Biochemist: What is the target, and what are we starting from?

Structural biologist: It is a bacterial ferritin/DPS domain protein, from a superfamily known for iron-storing cages. The binder is a nanobody, and both chains are numbered sequentially as shown. The structures and the better-or-worse calls all come from computation; no experiment has confirmed them.

Biochemist: Here are the two starting sequences.
Target: MATPFPTRIDIPADRRDKVVALLNQQLADTFDLYSQTKFAHWNVKGPHFIALHKLFDELADDVLENVDEIAERLTALGGVANGTARQAAAATRVPEFPVGTHKGMEVVAAVADRFGALGTSTREAIDRADALGDKDTADLFTGISRDLDQALYFLEAHLHG
Starting nanobody: QVQLVESGGRLVQTGGSLRLSCAASGDTFSIVAMGWFRQAPGKEREFVAAISRKKDSTYYADSVAGRFTISRDNAKNTVALQMNSLKPEDTAIYYCAAAPDGYSSGRKPYWGQGTQVTVSS

Co-folded model of the target and the binder:
Amino acid sequence: MATPFPTRIDIPADRRDKVVALLNQQLADTFDLYSQTKFAHWNVKGPHFIALHKLFDELADDVLENVDEIAERLTALGGVANGTARQAAAATRVPEFPVGTHKGMEVVAAVADRFGALGTSTREAIDRADALGDKDTADLFTGISRDLDQALYFLEAHLHG
Amino acid sequence: QVQLVESGGRLVQTGGSLRLSCAASGDTFSIVAMGWFRQAPGKEREFVAAISRKKDSTYYADSVAGRFTISRDNAKNTVALQMNSLKPEDTAIYYCAAAPDGYSSGRKPYWGQGTQVTVSS
Repeated sequence: MATPFPTRIDIPADRRDKVVALLNQQLADTFDLYSQTKFAHWNVKGPHFIALHKLFDELADDVLENVDEIAERLTALGGVANGTARQAAAATRVPEFPVGTHKGMEVVAAVADRFGALGTSTREAIDRADALGDKDTADLFTGISRDLDQALYFLEAHLHG
Repeated sequence: QVQLVESGGRLVQTGGSLRLSCAASGDTFSIVAMGWFRQAPGKEREFVAAISRKKDSTYYADSVAGRFTISRDNAKNTVALQMNSLKPEDTAIYYCAAAPDGYSSGRKPYWGQGTQVTVSS
């Protein structure tokens, strides 16, 4: 049972279970992106270090807020947020960060790839939430999708010069 | 459709200051980010500064950090670039750019026509 806690939200229980499962999958992916973006923030080397260090830190902060928004929505629906590091690592669909990548533009490209991956799954999640009849969750994912578009634009701006 | 119009480019002396402005019109709700790029003669267009729609987080290229400030006026759908301590290396055409929702799905950014900034010795 994906929603062990009662709620007065009027989405039928079988659909709430599916929405909570969707939100938990997005939670795992989004938390993993946060972690990988912080990894980039800590480890980037080379020219442009100051700008990239700040960029990755700010993007990670934005992603962490999205983590919290996803977790709070699914608990409002009566679910349990599976948000420990081990739970996220076990469920994430985001590709692992490439070993040995620390040079500035290579790091930017790797981070952009991962933001792109989350962008794709988040757009799919919009459609799935809407099909399940939960327009508030679809709206939440729409907002996150726009944040990811913005982040990808900033990342790719550094690659195209 | 979104239209971007830059203004404020002119000739200034080294060490001087200049403020550029960019006004967005049309379907401005589709914009998720705005920023400035520049292109010096014989060089590729390069990133200068950007500001997020959410939170007004700001990002700067290393070459301008601490000298340039990007800001936004939400009521007017405008972004500004305050440029202080100008150097001859800042001489370029400055372009306003805006990223749409769906950018990651292949939607192209919007570009202004550019405004010339020239910094003399």

Biochemist: What does the site look like?

Structural biologist: Mostly helix surface, with a greasy, aromatic strip (L55, L152, Y153, F154, A157) flanked by charge: acidic E58, D62, E65, D147 and D149, and basic R123 and R146. In the starting model, binder K55 forms salt bridges with target D62 and E65, K54 pairs with D147, and D101 pairs with R146. Binder Y103 lies across D149, L152, Y153 and E156.

Biochemist: Round one is A99→V in CDR3. A99 packs against target Y153. Does A99→V improve binding to the target?

Structural biologist: No, it is predicted to make binding much worse. The model finds no reliable placement for V99. Valine is bulkier than alanine, so crowding near Y153 is a plausible reason.

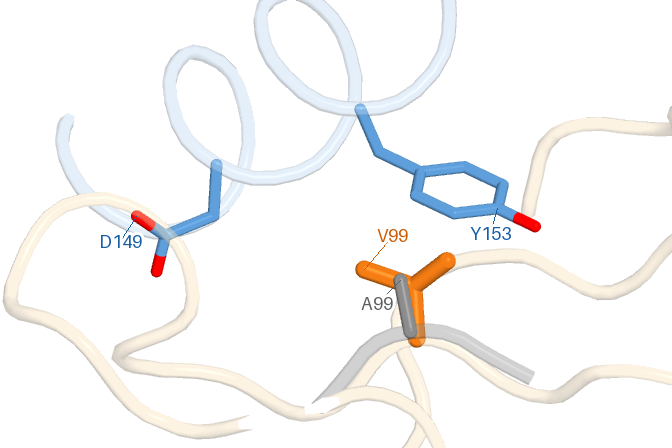
Close-up of A99→V near target D149 and Y153, with the old side chain gray, the new one orange and the target's residues blue. Here and below, any dashes link polar atoms that lie close in one sampled model; the description keeps to bonds found in a majority of the models.

Biochemist: Next, three changes together: A33→V in CDR1, Y59→K in CDR2 and G102→H in CDR3. A33 touches Y153 and F154, Y59 packs on L55, E58 and F154, and G102 gives a backbone hydrogen bond to D149. Does this variant gain or lose affinity against the best design so far?

Structural biologist: It loses affinity, by a large predicted margin. None of the three new residues is placed with confidence. K59 gives up an aromatic ring beside L55 and F154, which may hurt, but the changes came together and can't be separated.

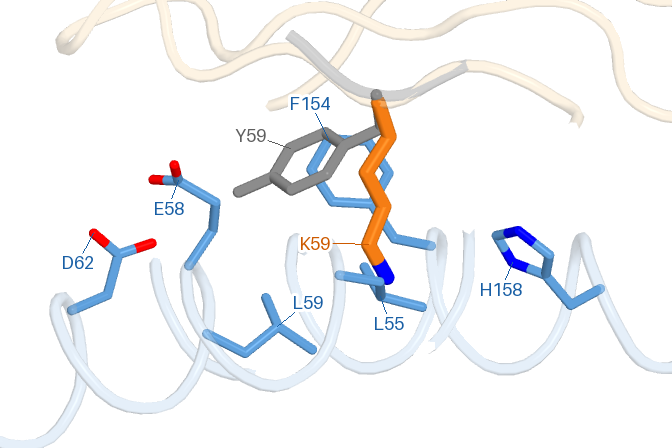
Close-up of Y59→K, laid onto the earlier design's pose, with target L55, E58, L59, D62, F154 and H158.

Biochemist: Now S104→Q in CDR3. S104 hydrogen-bonds to R123 and D149, and its backbone also bonds to D149. Any binding benefit from S104→Q?

Structural biologist: None; the prediction makes it a liability. Q104 has no dependable pose. It is still polar but longer than serine, so size is the likelier problem.

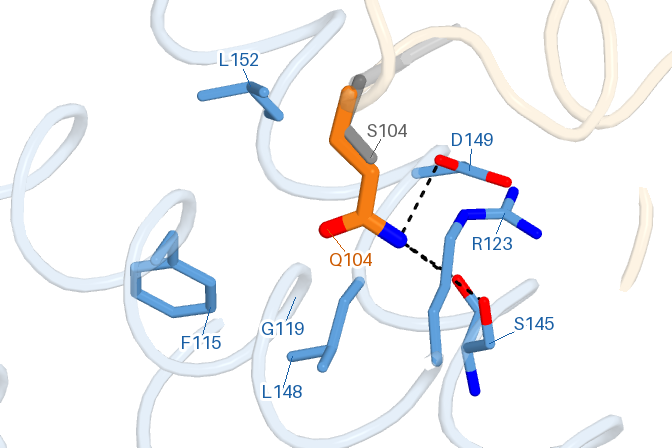
Close-up of S104→Q with target F115, G119, R123, S145, L148, D149 and L152.

Biochemist: Y103→P is next. Y103 packs on D149, L152, Y153 and E156, and hydrogen-bonds to E156. Might the variant be expected to bind more poorly?

Structural biologist: Yes, much poorer binding is expected. P103 can't be placed confidently. Proline has neither the aromatic ring nor the hydroxyl, so it probably can't replace tyrosine's mix of packing and polar contact.

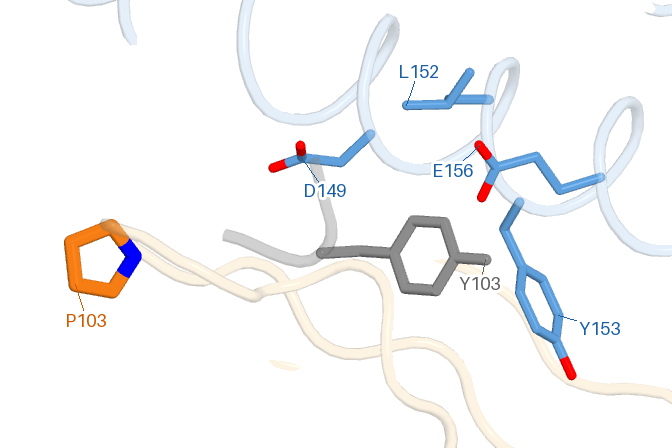
Close-up of Y103→P, laid onto the earlier design's pose, with target D149, L152, Y153 and E156.

Biochemist: Then A97→G, at the start of CDR3, where A97 makes only slight contact with Y153. Where does the variant land relative to the best design so far?

Structural biologist: Above it, by prediction, so G97 is carried forward. Its contact with Y153 is as slight as before, so the contacts don't explain the gain.

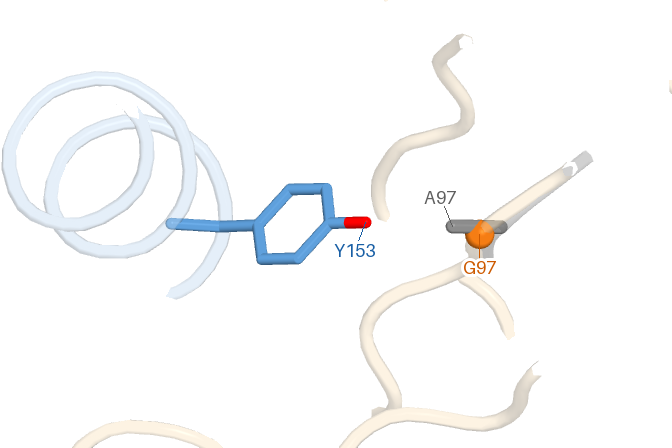
Close-up of A97→G beside target Y153.

Biochemist: On top of G97, three changes: F29→L in CDR1, with S104→D and S105→D in CDR3. F29 offers R146 a backbone hydrogen bond, S104 bonds to R123 and D149, and S105 bonds to and packs on R123. Does this confer improved recognition of the target?

Structural biologist: No, recognition is predicted to worsen. L29 keeps its backbone bond. D104 gains a salt bridge with R123 but sits near D149, another acid, and D105 only packs on R123. Repulsion between D104 and D149 may contribute, though the trio doesn't isolate it.

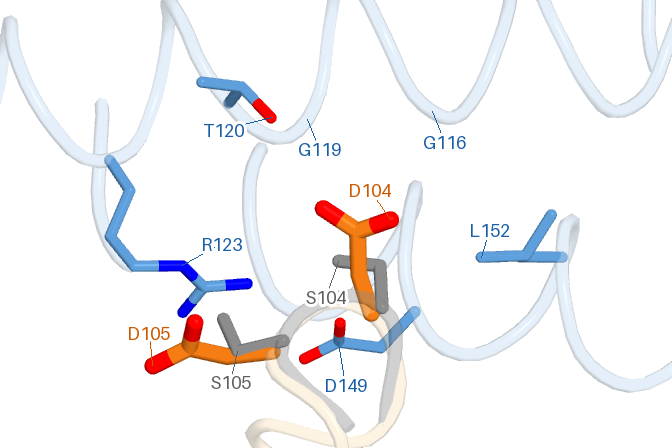
Close-up of S104→D and S105→D with target G116, G119, T120, R123, D149 and L152.

Biochemist: Another CDR3 trio: A99→T, P100→R and D101→G. A99 packs on Y153, P100 grazes D149, and D101 packs on R146 and forms a salt bridge with it. Does this set improve binding?

Structural biologist: No, it makes predicted binding much worse, and all three new residues lack a trustworthy pose. Glycine can't supply D101's negative charge opposite R146, a likely cost, but the blame can't be divided.

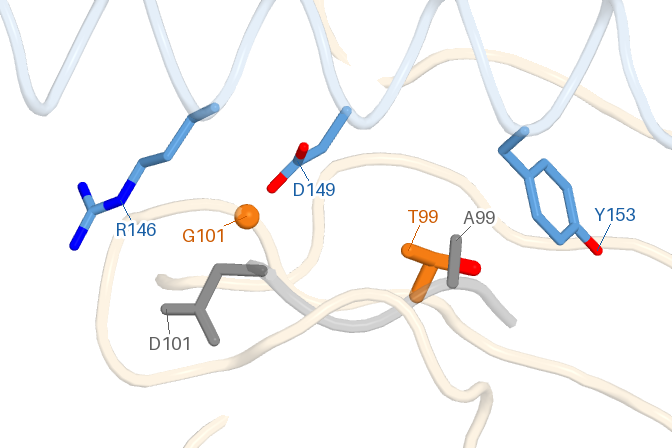
Close-up of D101→G and A99→T with target R146, D149 and Y153.

Biochemist: Back to position 97, with G97→L. The glycine makes slight contact with Y153. Does the variant gain or lose affinity compared with the best design so far?

Structural biologist: It loses affinity in the prediction. Yet L97 packs on Y153 and adds a backbone hydrogen bond to it. Elsewhere, binder F37 shifts from Y153 to H160, and S105 no longer packs on R123. Leucine's bulk may disturb its surroundings more than its own contact repays.

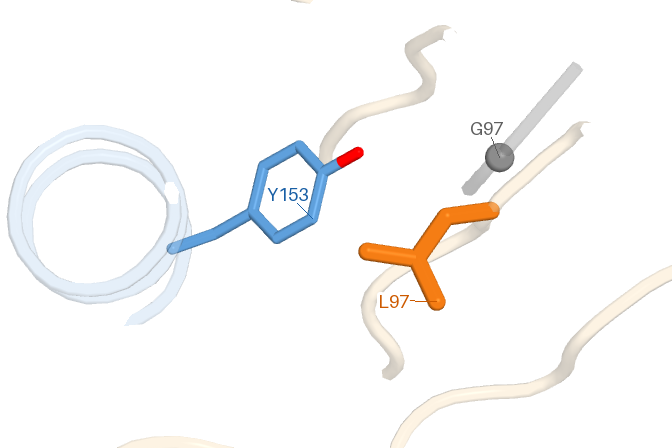
Close-up of G97→L beside target Y153.

Biochemist: S105→Q comes next. S105 hydrogen-bonds to R123 and packs on it. Any binding benefit from S105→Q?

Structural biologist: Yes, a predicted benefit, and Q105 joins the design. It packs on R123, but the model shows no hydrogen bond there. Perhaps the longer side chain covers R123 better while staying uncharged.

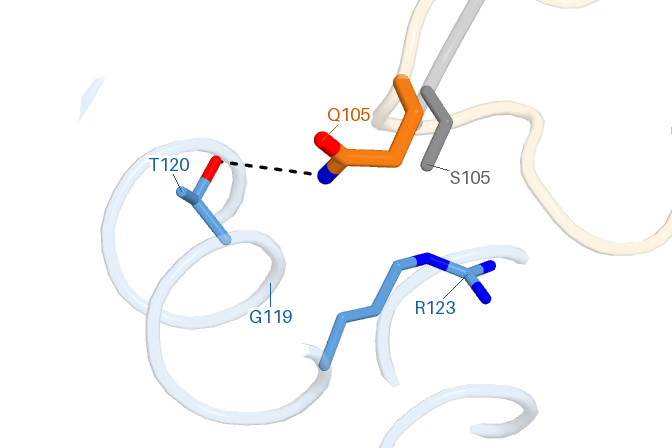
Close-up of S105→Q with target G119, T120 and R123.

Biochemist: With Q105 in place, try A98→S, A99→P and S104→T. A98 makes a backbone hydrogen bond to Y153, A99 packs on Y153, and S104 bonds to D149 through both backbone and side chain. Might this variant bind more poorly?

Structural biologist: Yes, far poorer binding is expected, with no confident position for any of the three. Proline is a rigid substitute for alanine and may upset the loop, but the round can't single it out.

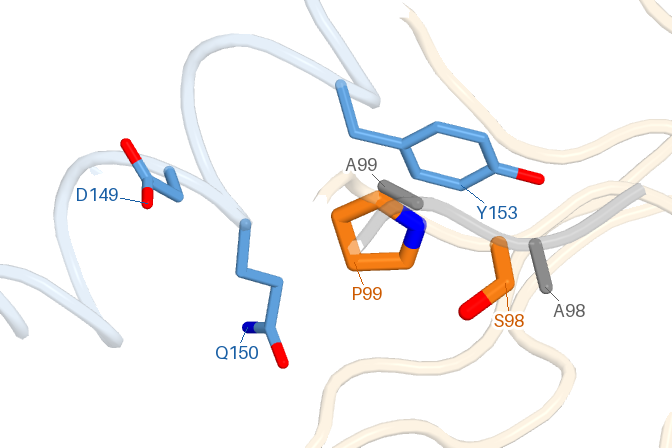
Close-up of A99→P and A98→S with target D149, Q150 and Y153.

Biochemist: S104→R alone, then, replacing a serine whose side chain and backbone both bond to D149. Where does it land?

Structural biologist: Well below the best design so far, by prediction. R104 finds new partners: it hydrogen-bonds to T120 and to the backbone of G119, and packs on G119, D149 and L152. But it also brings positive charge close to R123, a probable penalty. G97 loses its backbone bond to Y153, and Y103 its packing on D149.

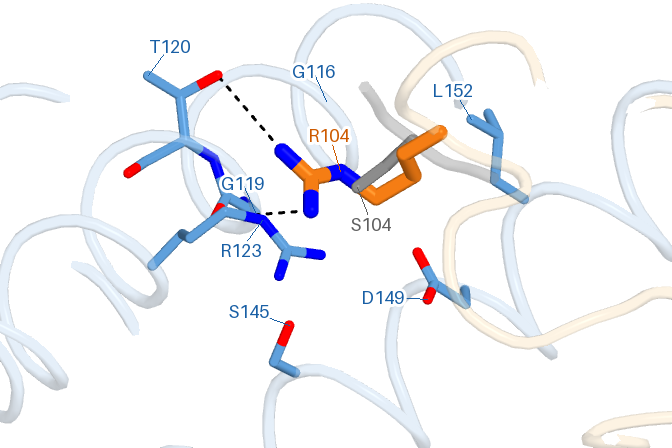
Close-up of S104→R with target G116, G119, T120, R123, S145, D149 and L152.

Biochemist: G97→L again, this time with Q105 present. G97 now makes a backbone hydrogen bond to Y153. Does the change confer improved recognition?

Structural biologist: No, recognition is predicted to worsen, and by a wide margin. L97 keeps the backbone bond and packs on Y153, but F37 loses its packing there and A98 its backbone bond. Again, the larger side chain seems to cost more than it brings.

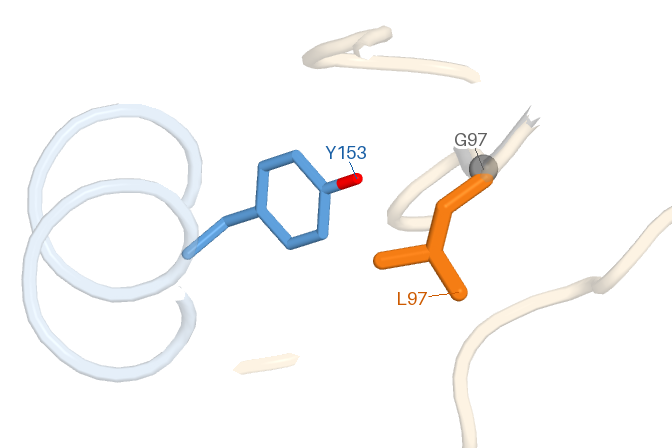
Close-up of G97→L beside target Y153, in the design carrying Q105.

Biochemist: Three changes outside CDR3: F29→S and S30→E in CDR1, and Y59→N in CDR2. F29 gives R146 a backbone bond, S30 only brushes R146, and Y59 packs on L55, E58 and F154. Does the set improve binding?

Structural biologist: Yes, the prediction favors it, and all three are carried forward. S29 keeps the backbone bond, and E30 still only brushes R146. N59 packs on L55 and F154 and hydrogen-bonds to H158 and the backbone of A51. Those polar contacts may help, but the gain belongs to the trio.

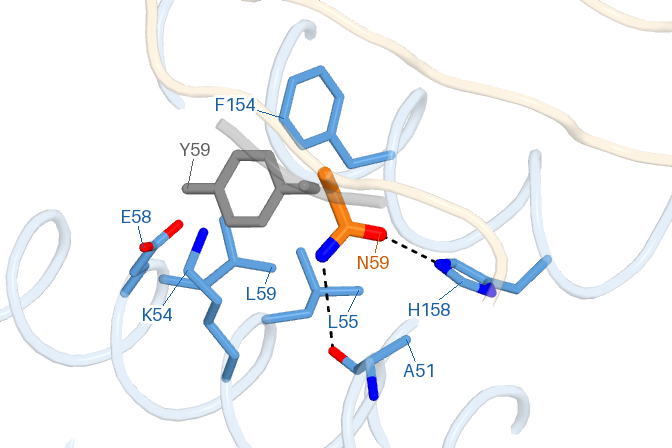
Close-up of Y59→N with target A51, K54, L55, E58, L59, F154 and H158.

Biochemist: K55→Q, in CDR2, replaces the lysine that bridges D62 and E65. Does the variant gain or lose affinity?

Structural biologist: It loses affinity, with a large predicted drop. Q55 keeps only a hydrogen bond to E65. Losing a positive charge between two acids is the likely reason.

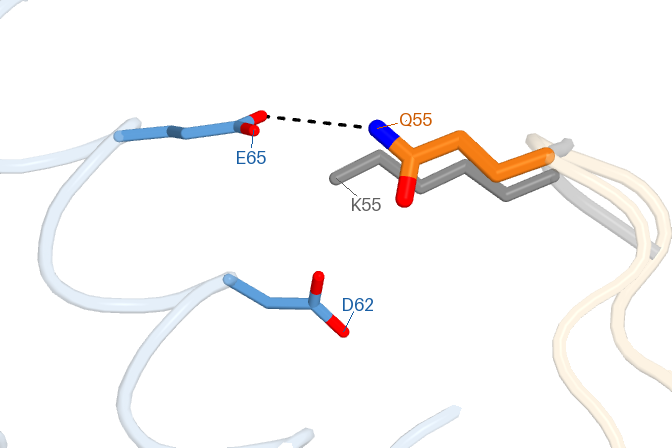
Close-up of K55→Q with target D62 and E65.

Biochemist: Round fifteen combines S57→R in CDR2 with G97→A and Q105→E in CDR3. S57 barely meets F154, G97 has its backbone bond to Y153, and Q105 packs on T120 and R123 and bonds to the backbone of G119. Any binding benefit?

Structural biologist: None; it is a serious predicted liability. R57 gains a salt bridge with D62 and E105 one with R123, but A97 drops the backbone bond and E105 the contacts with G119 and T120. New salt bridges evidently don't guarantee a better prediction, and the three effects can't be separated.

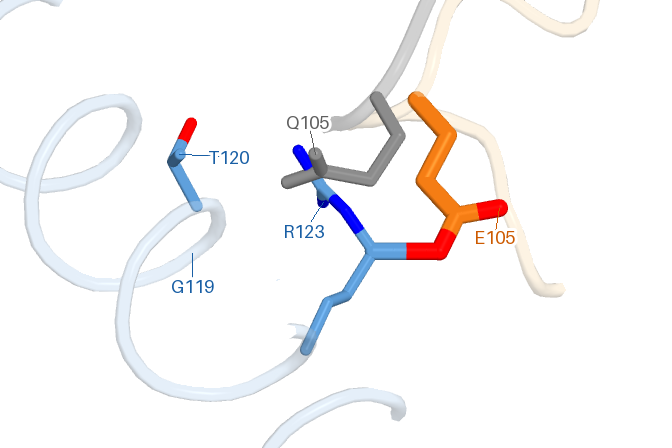
Close-up of Q105→E with target G119, T120 and R123.

Biochemist: Which design finishes on top?

Structural biologist: The one carrying F29→S, S30→E, Y59→N, A97→G and S105→Q, predicted to bind far better than the start.
Final nanobody: QVQLVESGGRLVQTGGSLRLSCAASGDTSEIVAMGWFRQAPGKEREFVAAISRKKDSTNYADSVAGRFTISRDNAKNTVALQMNSLKPEDTAIYYCGAAPDGYSQGRKPYWGQGTQVTVSS

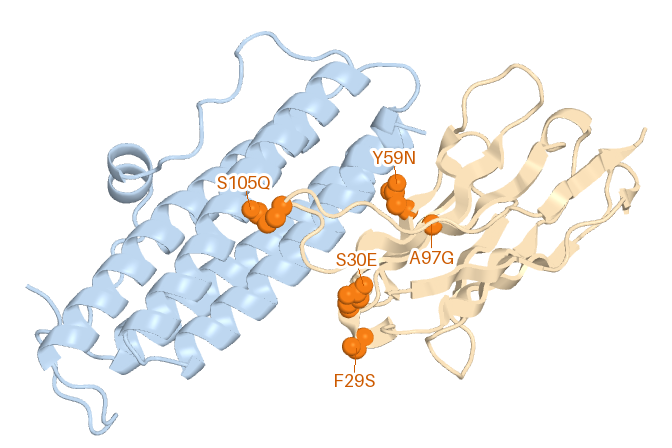
The whole final complex, target pale blue and binder pale orange, with the side chains that differ from the start as orange spheres.

Biochemist: So what does this target want from a binder?

Structural biologist: The predictions favor a positive side chain at 55, facing D62 and E65, and an aromatic one with a hydroxyl at 103, over L152, Y153 and E156. Near Y153, they favor keeping 97 and 99 small: glycine beats alanine and leucine at 97, and valine alone is costly at 99. At 104 they favor serine; glutamine and arginine each lose alone, while aspartate and threonine lose only in combinations. At 105, a long, neutral, polar glutamine beats serine beside R123; the acids there were tried only in losing sets.

Biochemist: And what stays open?

Structural biologist: Position 59: asparagine arrived in a winning trio and lysine in a losing one, so neither is judged alone. The same goes for serine at 29 and glutamate at 30. D101 opposite R146 and K54 opposite D147 look worth keeping for their charge pairing, but D101 was changed only within a losing trio and K54 never. Above all, avoid bulk at the tight CDR3 positions, and don't trade a well-fitted contact for an extra charge just because a partner is nearby.